Researcher: The target is tetratricopeptide repeat protein 30: MTAIKDGEYTATIYKLIKDGQYVEAIHILNSQLQKHTKSRAALSLLGYCYYHIQDFTNSAECYEQLTQLHPEVEEYKVYYAQSLYKAGAYPEATKASFVLDNPSSHIKVRRVPSAALKI
The starting nanobody, numbered sequentially along its chain, is: QVQLQESGGGLVQAGGSLRLSCAASGRIDSDFNMGWFRQAPGKEREFVTAIYGLTGSTNYADSVKGRFTISRDNAKNTAYLQMNSLKPEDTAVYYCAGTNGFLLRNADNYDYWGQGTQVTVSS

Predicted structure:
Amino acid sequence: MTAIKDGEYTATIYKLIKDGQYVEAIHILNSQLQKHTKSRAALSLLGYCYYHIQDFTNSAECYEQLTQLHPEVEEYKVYYAQSLYKAGAYPEATKASFVLDNPSSHIKVRRVPSAALKI
Amino acid sequence: QVQLQESGGGLVQAGGSLRLSCAASGRIDSDFNMGWFRQAPGKEREFVTAIYGLTGSTNYADSVKGRFTISRDNAKNTAYLQMNSLKPEDTAVYYCAGTNGFLLRNADNYDYWGQGTQVTVSS
């Protein structure tokens, strides 16, 4: 398990993601979220990591919470719908796509979630 | 620092209903999430349902969707599990669990556990 210095969590997580070490990033992110349950960036990265290891149910749960905690961020609604679609939850994915505020966002439903969200 | 107490278990005939309660006491934040797990004899503990305290979002195992409903009374810090259309396969010890973390389907993410209440569904 990698030791992480104070102030280096973001850089370490992004390096793990860049290197494809999603499972290790997930462990660190879960630990961080137990201490900071409202961290937008940590939850977004967790959803991204679960998406890439094809755990779409957990990915969808992360983005569902983000849509409710940050309803102003349209991308979370897109990522939620994408995760549901990949999980095979098609009725739920359709409902999630239907509530998008911008019609052009429906075109984005099949996009891979981005890890570029700021902390 | 949090204590969880289940109640409402018992014996019921197949097709019947039961309502379980889980009262949380101690230091309870508005972010406190509560879930239900169950363990049948000879089987691993499995996720049943959970509810996020802040958002009210719920999750259900596929095996209970449409039959079970989780709800929460925030004033009492109590979660309820309404179990309808019960089947013998639902026979298990039901455990309440709590956490301030995320991803409520994984038992390892829960910090607090009740002692369990037996639900027995007879054919």
Where do they meet?

Modeller: On a mostly helical target surface that includes Asn30, Leu33, Leu43, Leu46 and Glu61. All structures and outcomes here are computed predictions, plausible but untested by experiment. Each mutant is compared with the reference, the best design so far.

Researcher: What does p.Tyr52Ser + p.Gly101His + p.Phe102Pro do to the nanobody?

Modeller: In CDR2, Tyr52 hydrogen-bonds to target Glu61 and touches Gln65. In CDR3, Gly101 grazes target Gln34, while Phe102 rests against target Leu33, Thr37, Leu43 and Gln65. The mutant is predicted to stabilize the complex and becomes the reference. Ser52 makes no lasting contact, but His101 hydrogen-bonds to target Asn30 and lies against Leu33 and Gln34. Pro102 keeps the phenylalanine's partners except Leu43. The histidine's contacts may outweigh the losses, though no substitution is isolated.

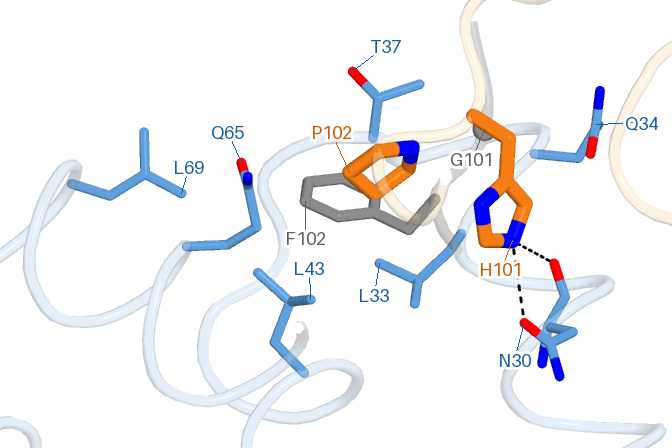
Substitutions p.Gly101His + p.Phe102Pro near target Asn30, Leu33 and Gln34, with old side chains gray, new ones orange and target residues blue. Dashes in these pictures mark polar contacts in a single prediction; only those that persist from model to model count as bonds in the text.

Researcher: And p.Asn106Arg?

Modeller: Asn106, in CDR3, has no steady partner. Arginine is predicted to stabilize the complex and is carried forward. It leans on target Asn30, probably thanks to its longer reach. Binder Asn109 also gains a hydrogen bond to Asn30 and binder Leu103 reaches target Leu43, although binder Asp31 loses a salt bridge to target Lys38.

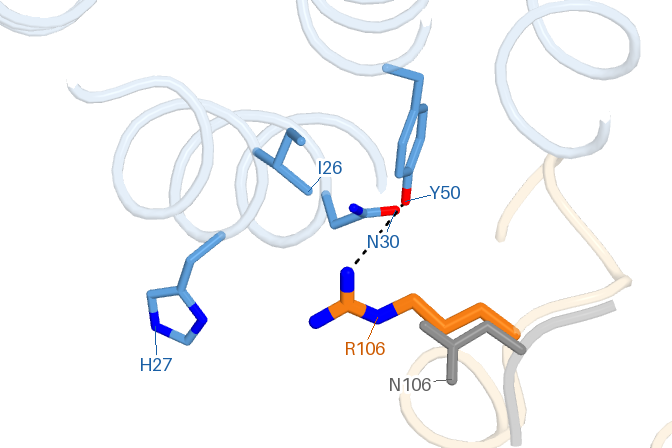
Substitution p.Asn106Arg near target His27 and Asn30.

Researcher: What about p.Leu54Ile + p.Ser57Ile + p.Arg106Phe?

Modeller: In CDR2, Leu54 brushes target Lys38 and Ser57 hydrogen-bonds to target Gln68; Arg106 touches target Asn30. Together, the substitutions are predicted to destabilize the complex greatly. No reliable arrangement emerges, so contacts cannot show which is responsible.

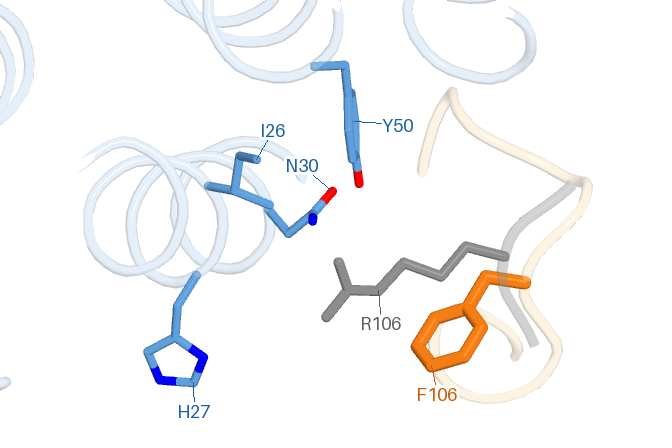
Substitution p.Arg106Phe near target His27 and Asn30.

Researcher: How does p.Pro102Phe fare?

Modeller: Pro102 sits against target Leu33 and Thr37. Restoring phenylalanine is predicted to destabilize the complex severely, leaving the nanobody's placement uncertain. Since the starting design accommodates phenylalanine, the altered loop may now depend on proline's restricted backbone.

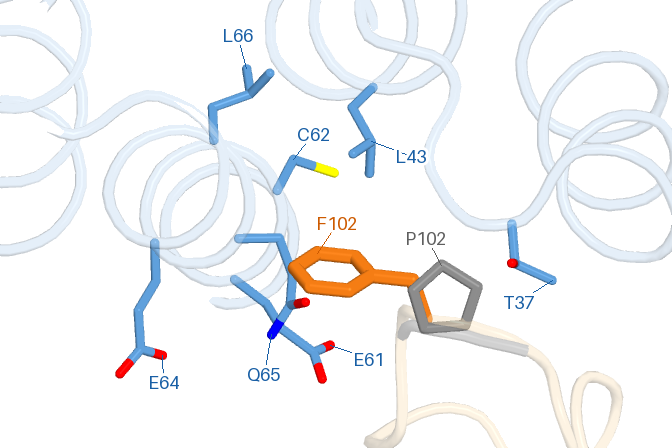
Substitution p.Pro102Phe overlaid on the reference pose, near target Thr37, Leu43 and Gln65.

Researcher: And p.Gly53Ala + p.Pro102Leu + p.Asp108Glu?

Modeller: Gly53 in CDR2 and Asp108 in CDR3 lack steady contacts, while Pro102 meets target Leu33 and Thr37. A large destabilization is predicted, with no dependable pose. Losing proline could explain it, but the other substitutions may contribute.

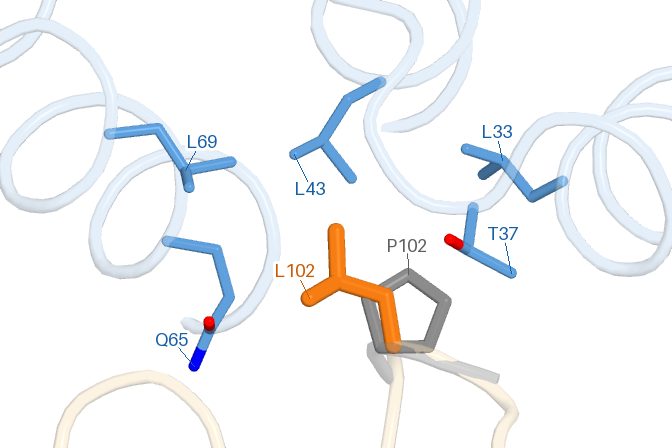
Substitution p.Pro102Leu near target Leu33 and Thr37.

Researcher: What happens with p.Arg106His?

Modeller: Arg106 lies against target Asn30. Histidine is predicted to destabilize the complex sharply, and its contacts cannot be assigned. A shorter, mostly neutral ring may be a poor stand-in for a flexible, charged chain.

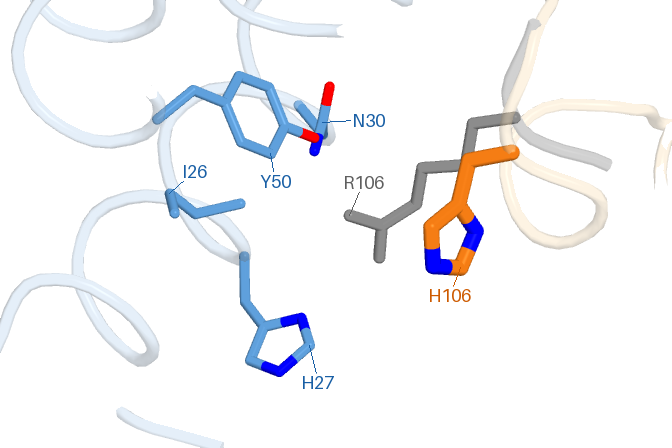
Substitution p.Arg106His near target His27 and Asn30.

Researcher: And p.Leu103Tyr?

Modeller: Leu103, in CDR3, nestles among target Leu43, Leu46, Glu61 and Cys62. With tyrosine, the complex is predicted to be strongly destabilized, and no trustworthy pose remains. This largely nonpolar patch probably cannot accommodate a bigger ring with a hydroxyl.

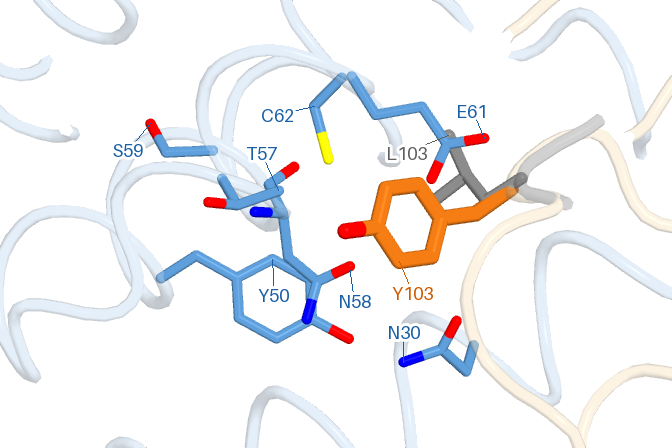
Substitution p.Leu103Tyr overlaid on the reference pose, near target Tyr50, Glu61 and Cys62.

Researcher: What about p.Ala107Leu?

Modeller: Ala107, in CDR3, makes no sustained target contact. The substitution is predicted to stabilize the complex, so it joins the reference. Leucine has no steady partner either, so direct contacts do not explain the gain.

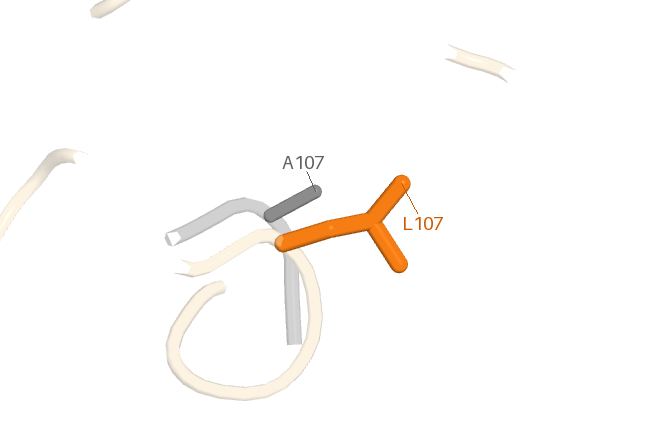
Substitution p.Ala107Leu, with no target residue close enough to draw.

Researcher: And p.Leu103Pro?

Modeller: Leu103 still occupies the patch around target Leu43 and Leu46. Proline is predicted to destabilize the complex greatly, with no clear docking arrangement. It reaches less far and constrains the backbone. Taken with tyrosine, this suggests that leucine's size and shape matter.

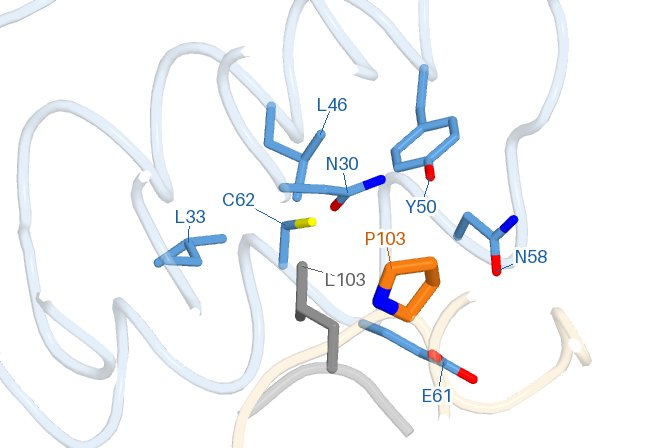
Substitution p.Leu103Pro near target Leu46, Glu61 and Cys62.

Researcher: How about p.Pro102Trp?

Modeller: In this reference, Pro102 touches target Leu33, Thr37 and Gln65. The prediction is a heavily destabilized complex whose geometry is unresolved. Tryptophan's extra surface apparently cannot replace the loop shape that proline favors.

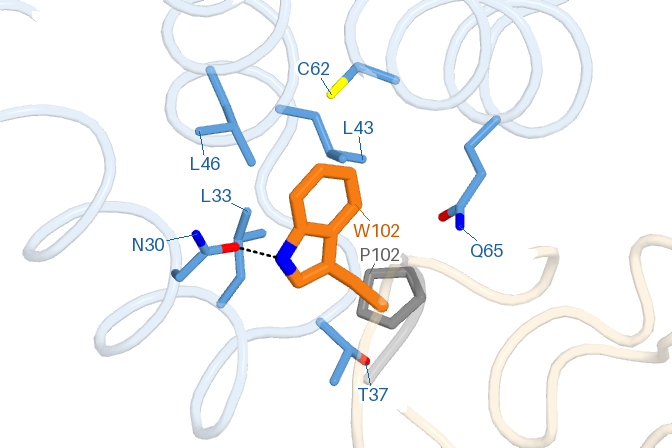
Substitution p.Pro102Trp near target Leu33, Thr37 and Gln65.

Researcher: What does p.Thr55Val + p.Asn109Ser + p.Asp111Tyr do?

Modeller: Thr55, in CDR2, skims target Gln68. In CDR3, Asn109 and Asp111 hydrogen-bond to target Asn30 and Gln34, respectively. This mutant is predicted to destabilize the complex severely. Tyr111 still bonds to Gln34 and also rests against it, but Val55 and Ser109 lack steady contacts. Binder Arg106 loses a hydrogen bond that it makes to target His27 in the reference, and binder Leu103 leaves target Leu43. A disturbed polar network may be responsible, though no single substitution can be blamed.

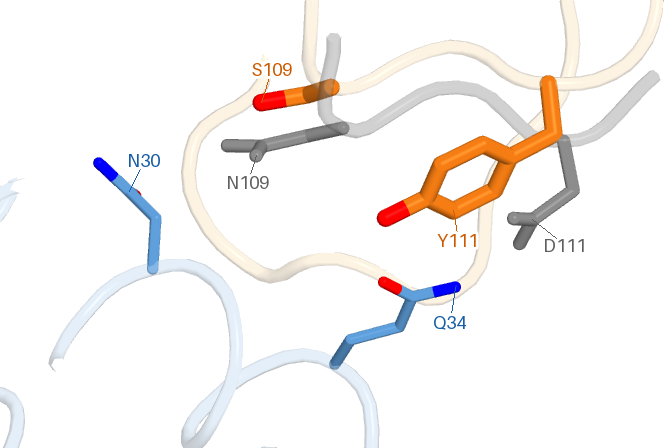
Substitutions p.Asn109Ser + p.Asp111Tyr near target Asn30 and Gln34.

Researcher: And p.Asp31Leu + p.Pro102Ala + p.Arg106Met?

Modeller: Asp31, in CDR1, has no lasting partner. Pro102 meets target Leu33, Thr37 and Gln65, and Arg106 engages target His27 and Asn30. The combination is predicted to destabilize the complex greatly, and the nanobody cannot be placed reliably. Alanine may loosen the loop, and methionine lacks arginine's hydrogen-bond donors, but these effects cannot be separated.

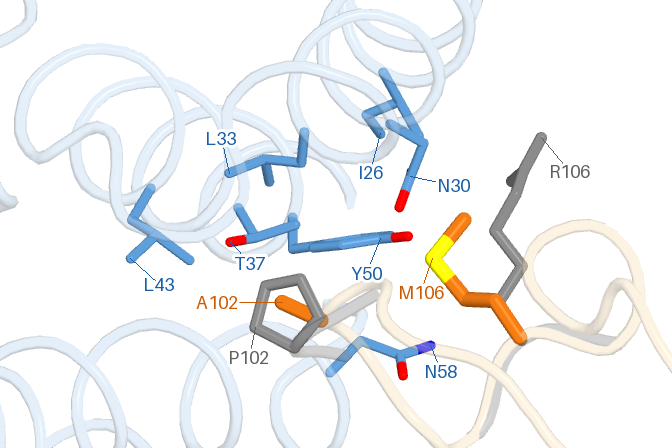
Substitutions p.Pro102Ala + p.Arg106Met overlaid on the reference pose, near target Asn30, Leu33 and Thr37.

Researcher: What about p.Pro102Thr + p.Leu104Arg + p.Arg105Asn?

Modeller: Pro102 has those same partners. Further along CDR3, Leu104 hydrogen-bonds through its backbone to target Glu61, and Arg105 lies against target Thr57 and Glu61. Strong destabilization is predicted, without a credible pose. Changing both sides of binder Leu103 might unseat it, but there are no contacts to confirm that.

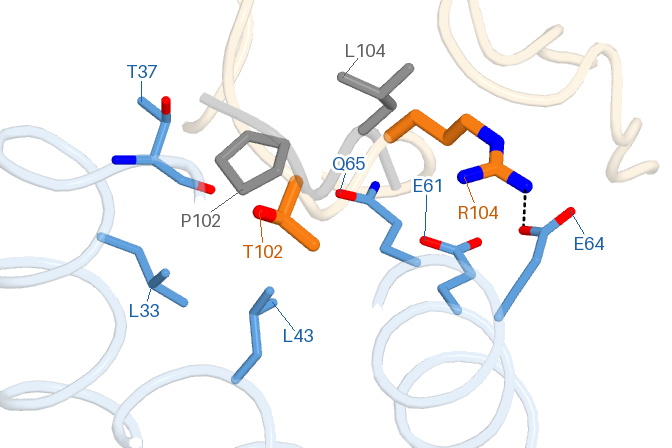
Substitutions p.Pro102Thr + p.Leu104Arg near target Leu33, Glu61 and Gln65.

Researcher: And p.His101Gln + p.Pro102Tyr + p.Arg106Gln?

Modeller: His101 bonds to the backbone of target Asn30, Pro102 touches target Leu33, Thr37 and Gln65, and Arg106 bonds to target His27. These substitutions are predicted to destabilize the complex sharply. The pose shifts, with Gln101, Tyr102 and Gln106 hydrogen-bonding to target Tyr50, Gln65 and Glu61, respectively. Binder Leu103 loses target Leu43, and framework Lys65 loses its salt bridge to target Glu92. The new bonds seemingly cannot repay those losses.

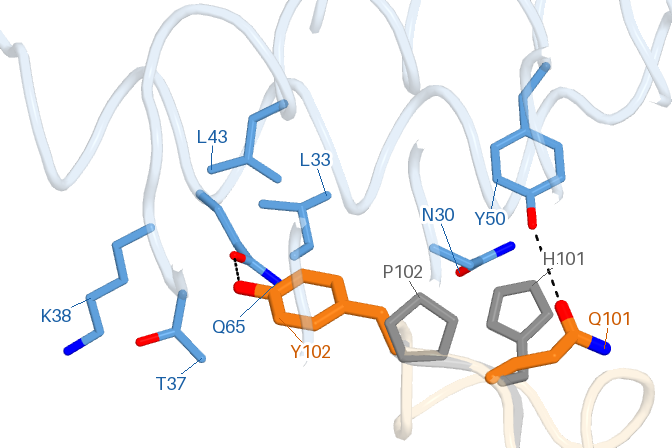
Substitutions p.His101Gln + p.Pro102Tyr near target Asn30, Tyr50 and Gln65, with the reference overlaid on the new pose.

Researcher: How does p.Arg106Thr fare?

Modeller: Arg106 spans target His27 and Asn30. Threonine is predicted to destabilize the complex, though less drastically than histidine. It only brushes target Asn58, and binder Asn109 and Asp111 lose their hydrogen bonds to the target, while CDR1 and CDR2 gain contacts. Arginine's reach may help hold this end of CDR3 in place.

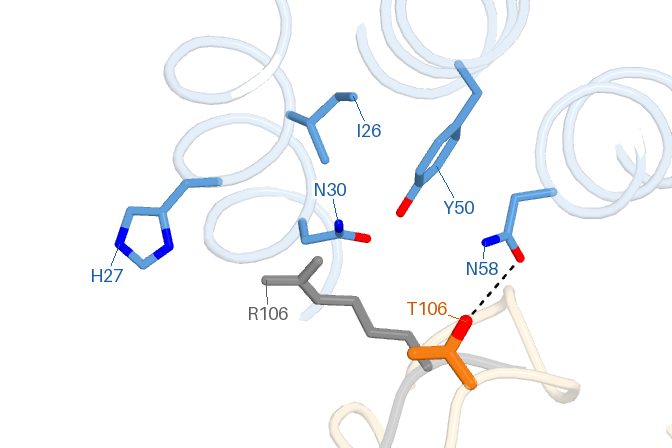
Substitution p.Arg106Thr near target His27, Asn30 and Asn58.

Researcher: Which design comes out best?

Modeller: The one carrying p.Tyr52Ser + p.Gly101His + p.Phe102Pro + p.Asn106Arg + p.Ala107Leu. It is predicted to stabilize the complex greatly relative to the start, with moderate confidence in its interface. Its sequence is: QVQLQESGGGLVQAGGSLRLSCAASGRIDSDFNMGWFRQAPGKEREFVTAISGLTGSTNYADSVKGRFTISRDNAKNTAYLQMNSLKPEDTAVYYCAGTNHPLLRRLDNYDYWGQGTQVTVSS

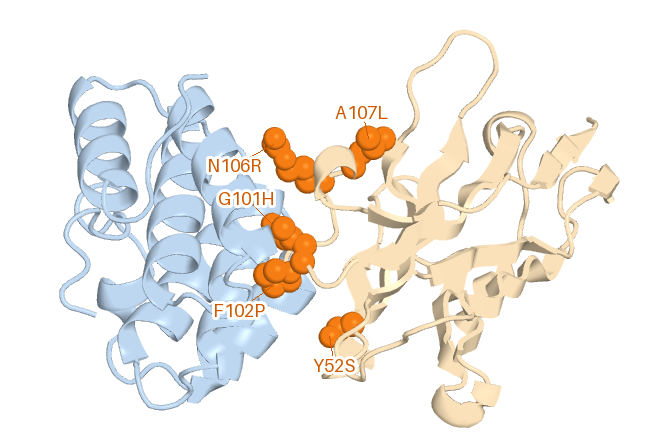
The final complex, with the target pale blue, the binder pale orange and side chains that differ from the start as orange spheres.

Researcher: What does this target want from a binder?

Modeller: The predictions favor an interface carried by CDR3, with compact nonpolar residues at its center: Leu103 against target Leu43, Leu46 and Cys62, and Pro102 against target Leu33 and Thr37.

Around these, they favor hydrogen-bonding side chains: His101 and Asn109 for target Asn30, Asp111 for target Gln34, and the long Arg106 for target His27. The binder's Leu104 backbone and Arg105 meet target Glu61, and its Lys65 pairs with target Glu92. Of these surrounding residues, only Arg106 is tested alone. Leucine is also preferred at binder position 107, for unclear reasons.

The predictions argue against large aromatics at 102 in this loop, tyrosine or proline at 103, and shorter side chains at 106.